The target is an AbrB family transcriptional regulator from Marinoscillum.

Target sequence: MAKRLVRILPEKIADHFQGDQYLSFVSHDATVTLATPLSLKSDTLKVKNTKGHILHLPLAQLDEIWAEVKAE

Starting nanobody, numbered sequentially along the chain: QVQLVESGGGLVQAGGSLRLSCAASGRTDSIFFMGWFRQAQGKEREFVATIIWISGSSYYTNSVKGRFTISRDDATNTVYLQMNSLKPEDTAIYYCAAIDSFENINLTRPSNYNYWGQGTQVTVSS

Backbone model:
């Protein structure tokens, strides 16, 4: 099955707090974080990565957010 | 299995230009990031540029910003590095590299890249 990537706007990130879907967060320094978004507080996104670690990603440091959408 | 093949290296005078190509073949549908690294004699392999395949967004090391441009051609699964205003300090073996994983990674770190080409020599004479 082919997968598609969809850009997630930062202002719509809260729509993804309820799922267990991993998103790809690309930062200004070329760091890529694969994680489930948990919450947003004071413009800092709390996420849980694929190893279960909690990370805090300031929105100001993010360039892109991507989600995989299953093609049917 | 992904195979990467670089081409376009050579000898050029300072101030000149070269365009490197990296053709990807095999299971390329799993490749998300492609980039260029270089290694000068006696030095460690260093980051030059990377491109995010889906968005076309690119990242560069500071010493090449404004002179080098990374680009992609989806139809041919090829990444290019246009190198302008070349300097003797750009002399190195240039390697194409690719990543097929989504783990937490830093695109400037060679150890995060799964696939590597054979390298192509770029020599810039003064």
């Amino acid at each position: 099955m082919a997968k598609r990537l969809v850009r997630i706007l930062p202002e719509k990130i809260a729509d993804h707090f309820q799922g267990d879907q991993y998103l790809s967060f690309v930062s200004h320094d070329a760091t890529v974080t694969l994680a489930t978004p948990l919450s947003l507080k004071s413009d800092t996104l709390k996420v849980k990565n694929t190893k279960g670690h909690i990370l805090h990603l300031p929105l100001a440091q993010l360039d892109e957010i991507w989600a995989e959408v299953k093609a049917e | 299995q992904v195979q990467l093949v670089e081409s376009g290296g050579g000898l050029v005078q300072a101030g000149g230009s070269l365009r490197l190509s990296c053709a990807a073949s095999g299971r390329t549908d799993s490749i998300f990031f492609m980039g260029w690294f270089r290694q000068a004699q006696g030095k460690e392999r260093e980051f030059v540029a990377t491109i995010i395949w889906i968005s076309g967004s690119s990242y560069y090391t500071n010493s090449v910003k404004g002179r080098f441009t990374i680009s992609r051609d989806d139809a041919t699964n090829t990444v290019y590095l246009q190198m302008n205003s070349l300097k003797p300090e750009d002399t190195a073996i240039y390697y194409c590299a690719a990543i097929d994983s989504f783990e937490n990674i830093n695109l400037t770190r060679p150890s995060n890249y799964n696939y590597w080409g054979q390298g192509t020599q770029v020599t810039v004479s003064s």

All structures and binding outcomes here are computational predictions, and none has been measured.

Q: What does F33V+I105P+L107F do to the starting design?

A: The modelled interface deteriorates sharply, so the start remains the running best. The binder's Phe33, Ile105 and Leu107 all rest against target Val32, and the latter two make backbone hydrogen bonds with target Val32 and Ala30, respectively. The variant cannot be placed reliably. Proline lacks a backbone NH and could disrupt that pairing, but any of the swaps may contribute.

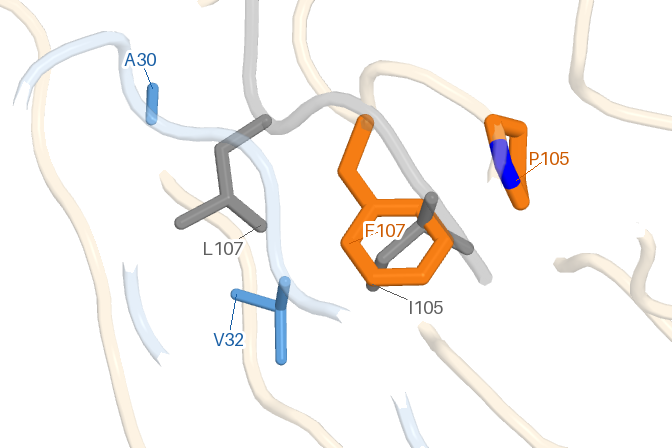
I105P and L107F near target Ala30 and Val32, with old side chains gray, new ones orange and target residues blue. Only one of the repeated predictions is pictured each time, with dashes for its possible hydrogen bonds; the text goes by what most predictions agree on, which may be fewer bonds.

Q: How does I52S fare in CDR2?

A: It is predicted to impair binding severely and is dropped. The binder's Ile52 lies against target Val26, whereas the serine version has no dependable bound model. A small polar side chain probably cannot replace that hydrophobic contact.

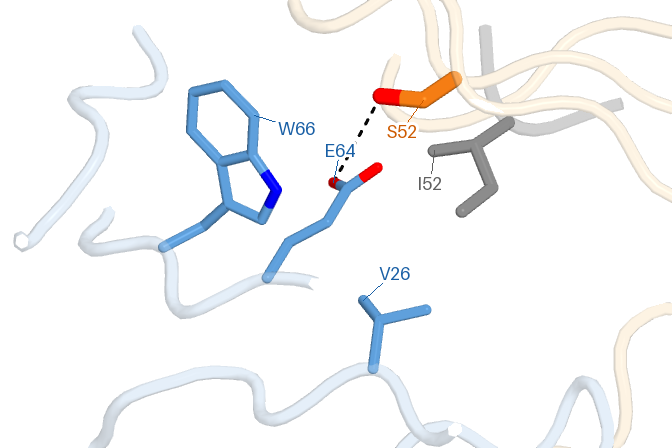
I52S with target Val26, Glu64 and Trp66.

Q: What about N106S in CDR3?

A: Predicted binding is essentially unchanged, and Asn106 stays. It only grazes target Asp29, Ala30 and Thr31, and serine still brushes the last two. With so little contact, either polar side chain seems acceptable.

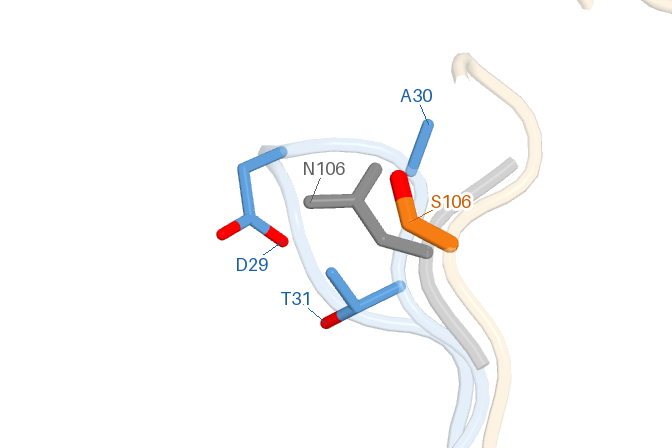
N106S with target Asp29, Ala30 and Thr31.

Q: Does F102L make a difference?

A: The swap is computed to be about neutral and is not kept. The binder's Phe102 skims target Ser24, Leu34 and Glu68, while leucine skims Ser24, Val32 and Leu34. Both are hydrophobic and loosely engaged, which suggests the ring is dispensable in this design.

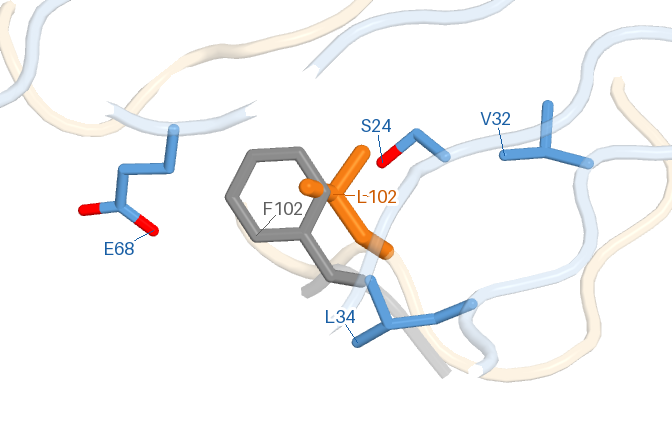
F102L with target Ser24, Val32, Leu34 and Glu68.

Q: What happens with Y59D?

A: It is computed to be highly unfavorable, leaving the running best as it was. The binder's Tyr59 lies across target Val26, His28, Ala30 and Asp63 and hydrogen-bonds to Asp63. No trustworthy placement emerges with aspartate, which likely gives up the ring's broad contact while bringing a negative charge near an acidic residue.

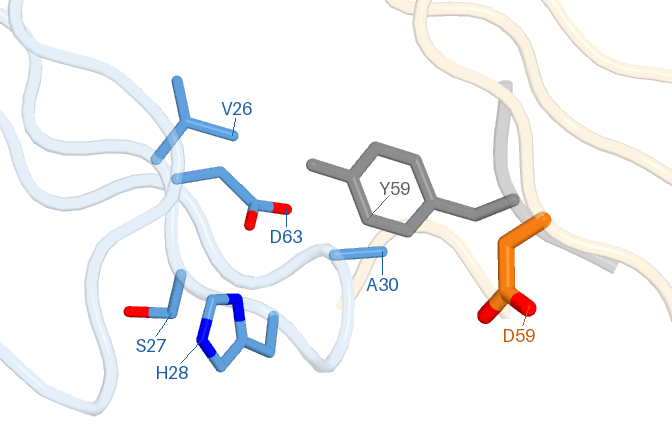
Y59D with target Val26, Ser27, His28, Ala30 and Asp63.

Q: And S57N+Y59L?

A: Together they are predicted to impair binding greatly, and both are discarded. The binder's Ser57 and Tyr59 hydrogen-bond to target Glu64 and Asp63, respectively, and the variant's position on the target is uncertain. Leucine, like aspartate, lacks tyrosine's ring and hydroxyl, a plausible shared cause, though Asn57 may also matter.

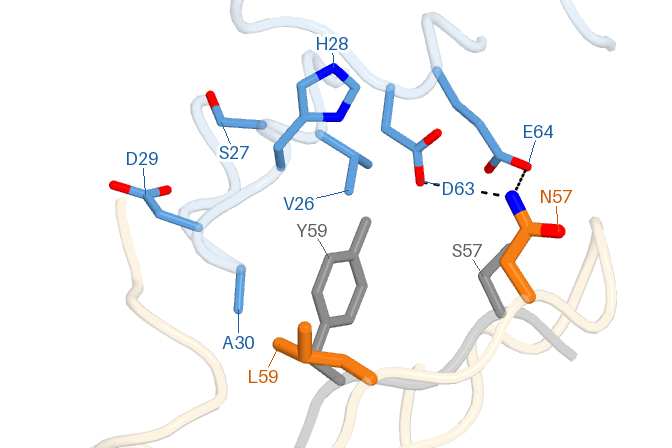
S57N and Y59L with target residues including Val26, His28, Asp63 and Glu64.

Q: How does L107I compare?

A: The modelled interface deteriorates, and Leu107 is retained. Leucine nestles against target Ala30 and Val32 while its backbone pairs with Ala30. Isoleucine yields no reliable complex despite being equally large and hydrophobic, so shape may matter here: it branches closer to the backbone.

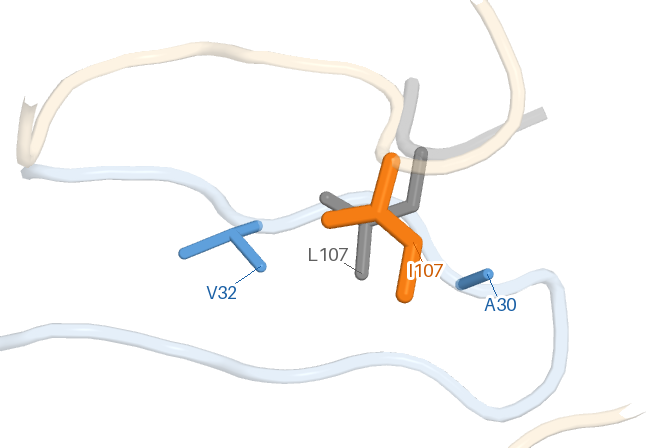
L107I with target Ala30 and Val32.

Q: What comes of F32Y+I105L?

A: The pair is predicted to improve binding and becomes the running best. The binder's Tyr32 keeps phenylalanine's contact with target Leu5. Leu105 preserves the backbone bond to target Val32 but loses isoleucine's packing there, while binder Asn106 settles against target Thr31. A small adjustment of CDR3 may help, but neither swap can be credited separately.

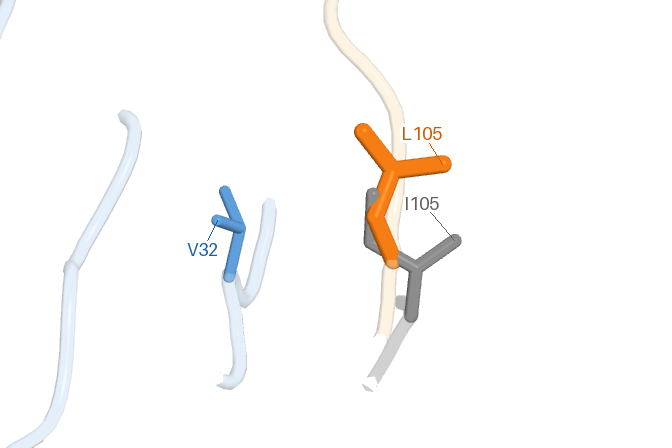
I105L with target Val32.

Q: With those in place, what does F102Y do?

A: It is computed to be unfavorable, so Phe102 stays. In the running best, that ring now contacts target Leu5, Ser24 and Trp66. Tyrosine keeps Leu5 but exchanges the others for Val32 and Leu34. Binder Asn106 loses target Thr31, although binder Ile31 and Trp53 gain target Met1, and binder Ser55 gains Trp66. The hydroxyl may reposition the loop, but these mixed changes give no clear explanation.

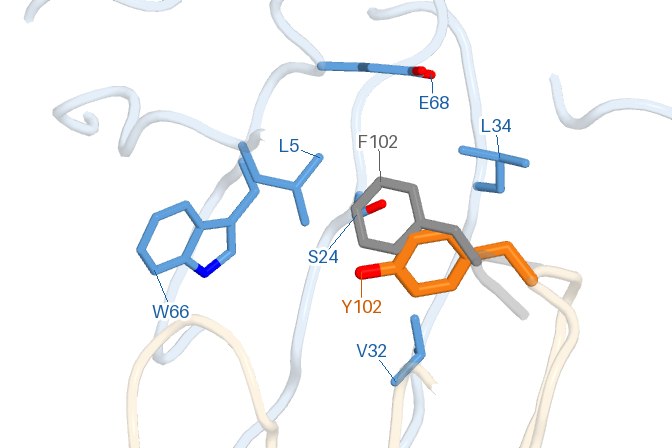
F102Y with target Leu5, Ser24, Val32, Leu34, Trp66 and Glu68.

Q: How does D29N+N104R+L107S turn out?

A: Predicted binding is much poorer, and nothing is carried forward. The binder's Asp29 hardly reaches target Ala2, but Asn104 touches target Leu34 and hydrogen-bonds to its backbone and to Thr50. The variant has no convincing bound arrangement. Arginine may be too long for those bonds, and serine lacks Leu107's hydrophobic bulk, though their effects cannot be separated.

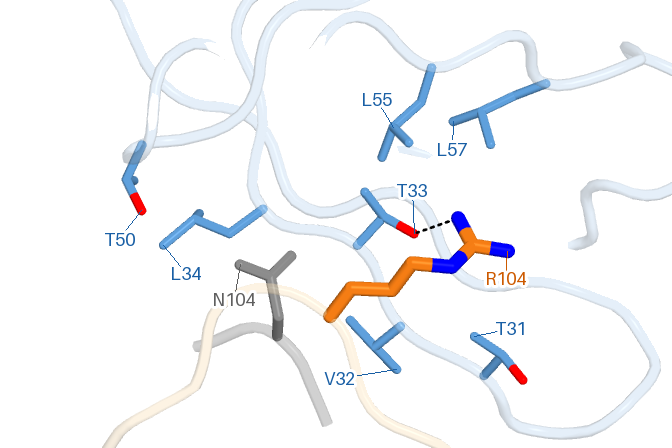
N104R with target residues including Val32, Leu34 and Thr50.

Q: What about N104E+L105K+L107Q?

A: This set is computed to be strongly unfavorable and is rejected. The original binder residues all hydrogen-bond to the backbone of the target strand from Ala30 to Leu34, while the replacements leave the binding mode unresolved. Charged and polar groups probably suit its hydrophobic side chains poorly, and glutamate cannot donate hydrogen bonds as asparagine does.

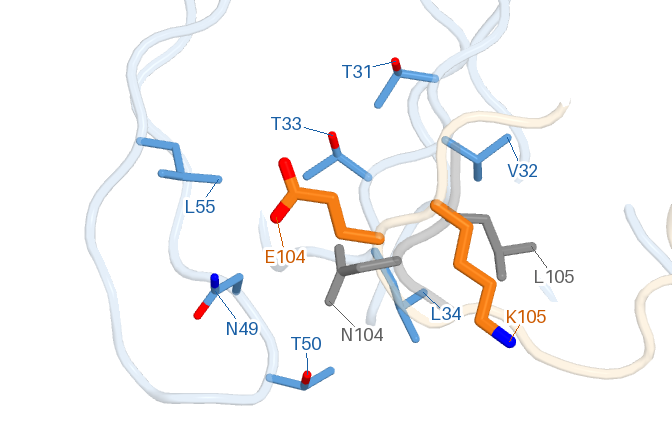
N104E and L105K with target residues including Val32, Leu34 and Thr50.

Q: What is the effect of I31T+N104F+L107T?

A: The modelled interface deteriorates badly, and the running best stands. The binder's Ile31 has no persistent target contact, whereas Asn104 and Leu107 hold the target strand. The variant cannot be positioned with confidence. Phenylalanine lacks asparagine's hydrogen-bonding amide, and threonine branches near the backbone like isoleucine. Because each swap at 104 comes with one at 107, its own cost is unknown.

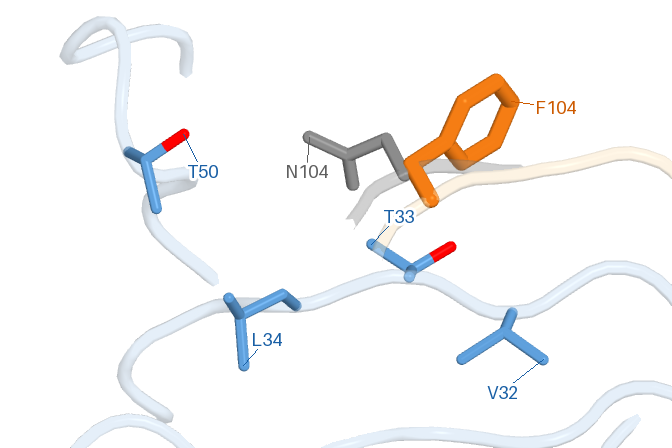
N104F with target Val32, Thr33, Leu34 and Thr50.

Q: Does E103D change anything?

A: It is computed to be favorable and joins the running best. Both glutamate and aspartate make only glancing contact with target Val32 and Leu34, so the differences lie with their neighbors. Binder Phe102 gains a backbone hydrogen bond to target Ser24 and contact with Val26, and binder Leu105 now presses on Val32. The shorter side chain may let CDR3 sit more snugly without altering its charge.

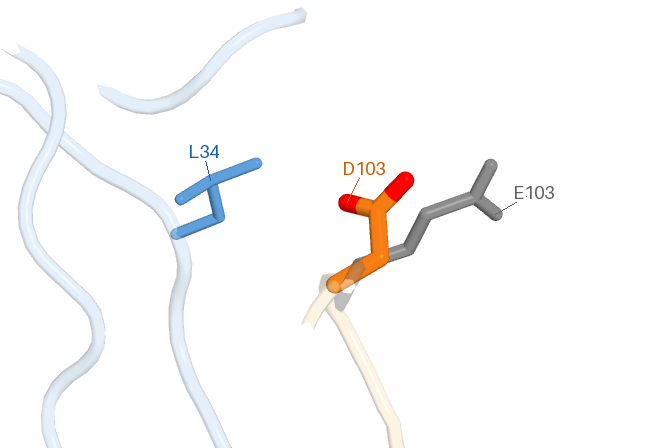
E103D with target Leu34.

Q: What follows from D29S+D100T+F102M?

A: The modelled interface improves, and all three swaps are kept. Binder Ser29 loses aspartate's backbone bond with target Ala2 and merely brushes the target's N-terminus. Position 100 has no lasting contact before or after. Binder Met102 rests on target Ser24 and Leu34, giving up phenylalanine's contacts with Leu5, Val26, Val32 and Trp66 and its bond to Ser24. The contacts do not explain the gain. Shedding negative charge might help near the target's acidic residues, but no swap is isolated.

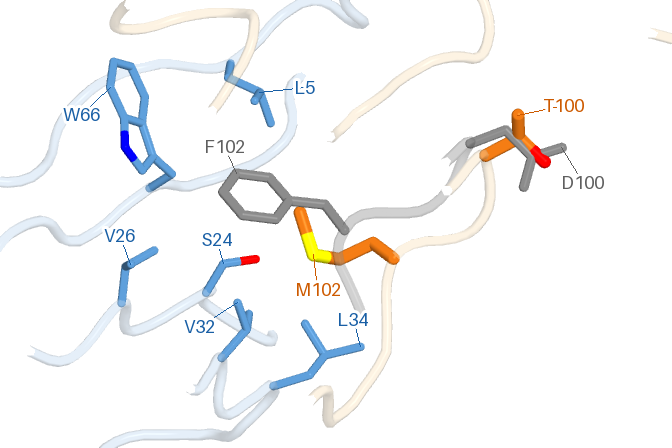
F102M and D100T with target Leu5, Ser24, Val26, Val32, Leu34 and Trp66.

Q: What does S57R do?

A: It is predicted to improve binding, giving a new running best. The binder's Ser57 hydrogen-bonds to target Glu64, while arginine lies against both Asp63 and Glu64 and forms salt bridges with them. Binder Tyr59 also gains a hydrogen bond to the backbone of target Ser27. Arginine's reach and positive charge, both absent from serine and asparagine, appear well matched to this acidic patch.

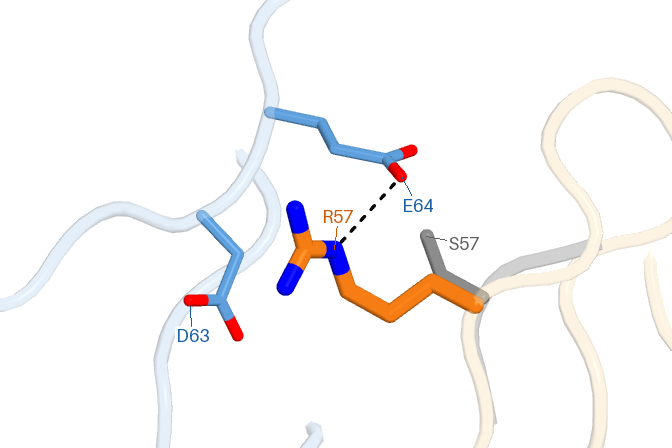
S57R with target Asp63 and Glu64.

Q: How does S29I+I52K fare?

A: The pair is computed to be very unfavorable and is set aside. Binder position 29 has no stable target contact with either residue. Lys52 keeps isoleucine's contact with target Val26 and adds Trp66, and binder Met102 reaches target Glu68. However, binder Tyr32 loses target Lys3, Tyr59 loses its bond to Ser27, and Asn106 loses Thr31. A charge beside hydrophobic residues may be costly, consistent with the result for polar serine at 52, though Ile29 could contribute.

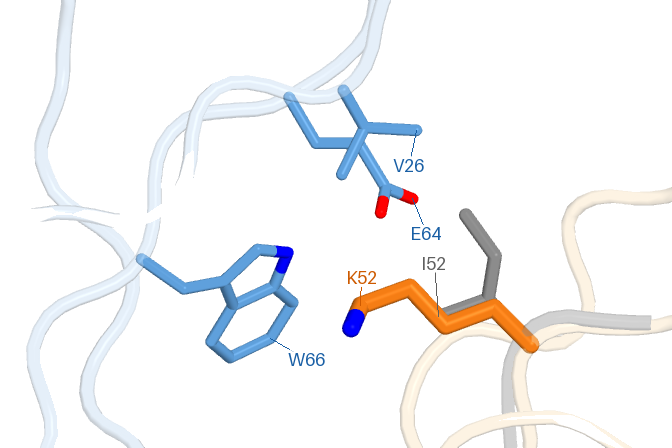
I52K with target Val26, Glu64 and Trp66.

The best design overall carries D29S+F32Y+S57R+D100T+F102M+E103D+I105L. It has a confidently modelled interface and is predicted to bind far better than the start.

Final sequence: QVQLVESGGGLVQAGGSLRLSCAASGRTSSIYFMGWFRQAQGKEREFVATIIWISGRSYYTNSVKGRFTISRDDATNTVYLQMNSLKPEDTAIYYCAAITSMDNLNLTRPSNYNYWGQGTQVTVSS

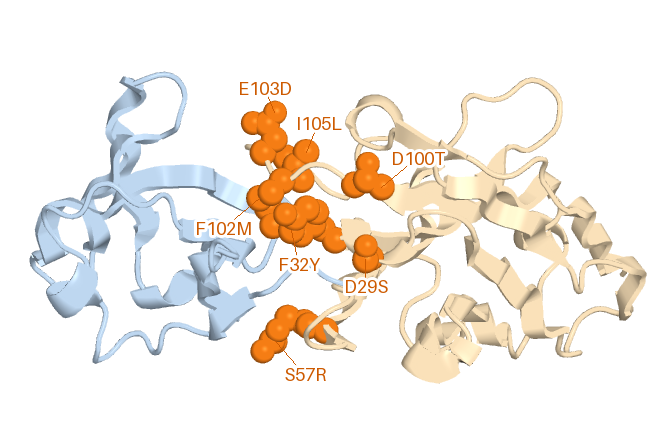
The whole final complex, with the target pale blue, the binder pale orange and side chains that differ from the start as orange spheres.

The predictions favor a binder whose CDR3 runs along the target strand from Ala30 to Leu34. Binder Leu105 and Leu107 pair with its backbone and, with Phe33, cover target Val32. Asn104 supplies an amide that can bond to target Leu34 and Thr50. Position 102 accommodates phenylalanine, leucine or methionine in the designs tried, and the shorter aspartate is preferred to glutamate at 103.

In CDR2, the models favor hydrophobic Ile52 against target Val26 and aromatic Tyr59 spanning Val26, His28 and Ala30, with its hydroxyl available for hydrogen bonding. Target Asp63 and Glu64 suit a long, positive side chain such as binder Arg57, supported by Ser55's bond to Glu64. Binder Ile54, never varied, covers target Leu5 and Trp66, while Tyr32 in CDR1 touches Lys3 and Leu5 and hydrogen-bonds to Glu68.

The predictions argue against polar or charged residues at binder position 52, losing the tyrosine at 59, adding a hydroxyl to Phe102, and replacing Leu107, even with isoleucine. Proline or lysine at 105 and replacements for Asn104 also merit caution, although the evidence there comes only from combined swaps.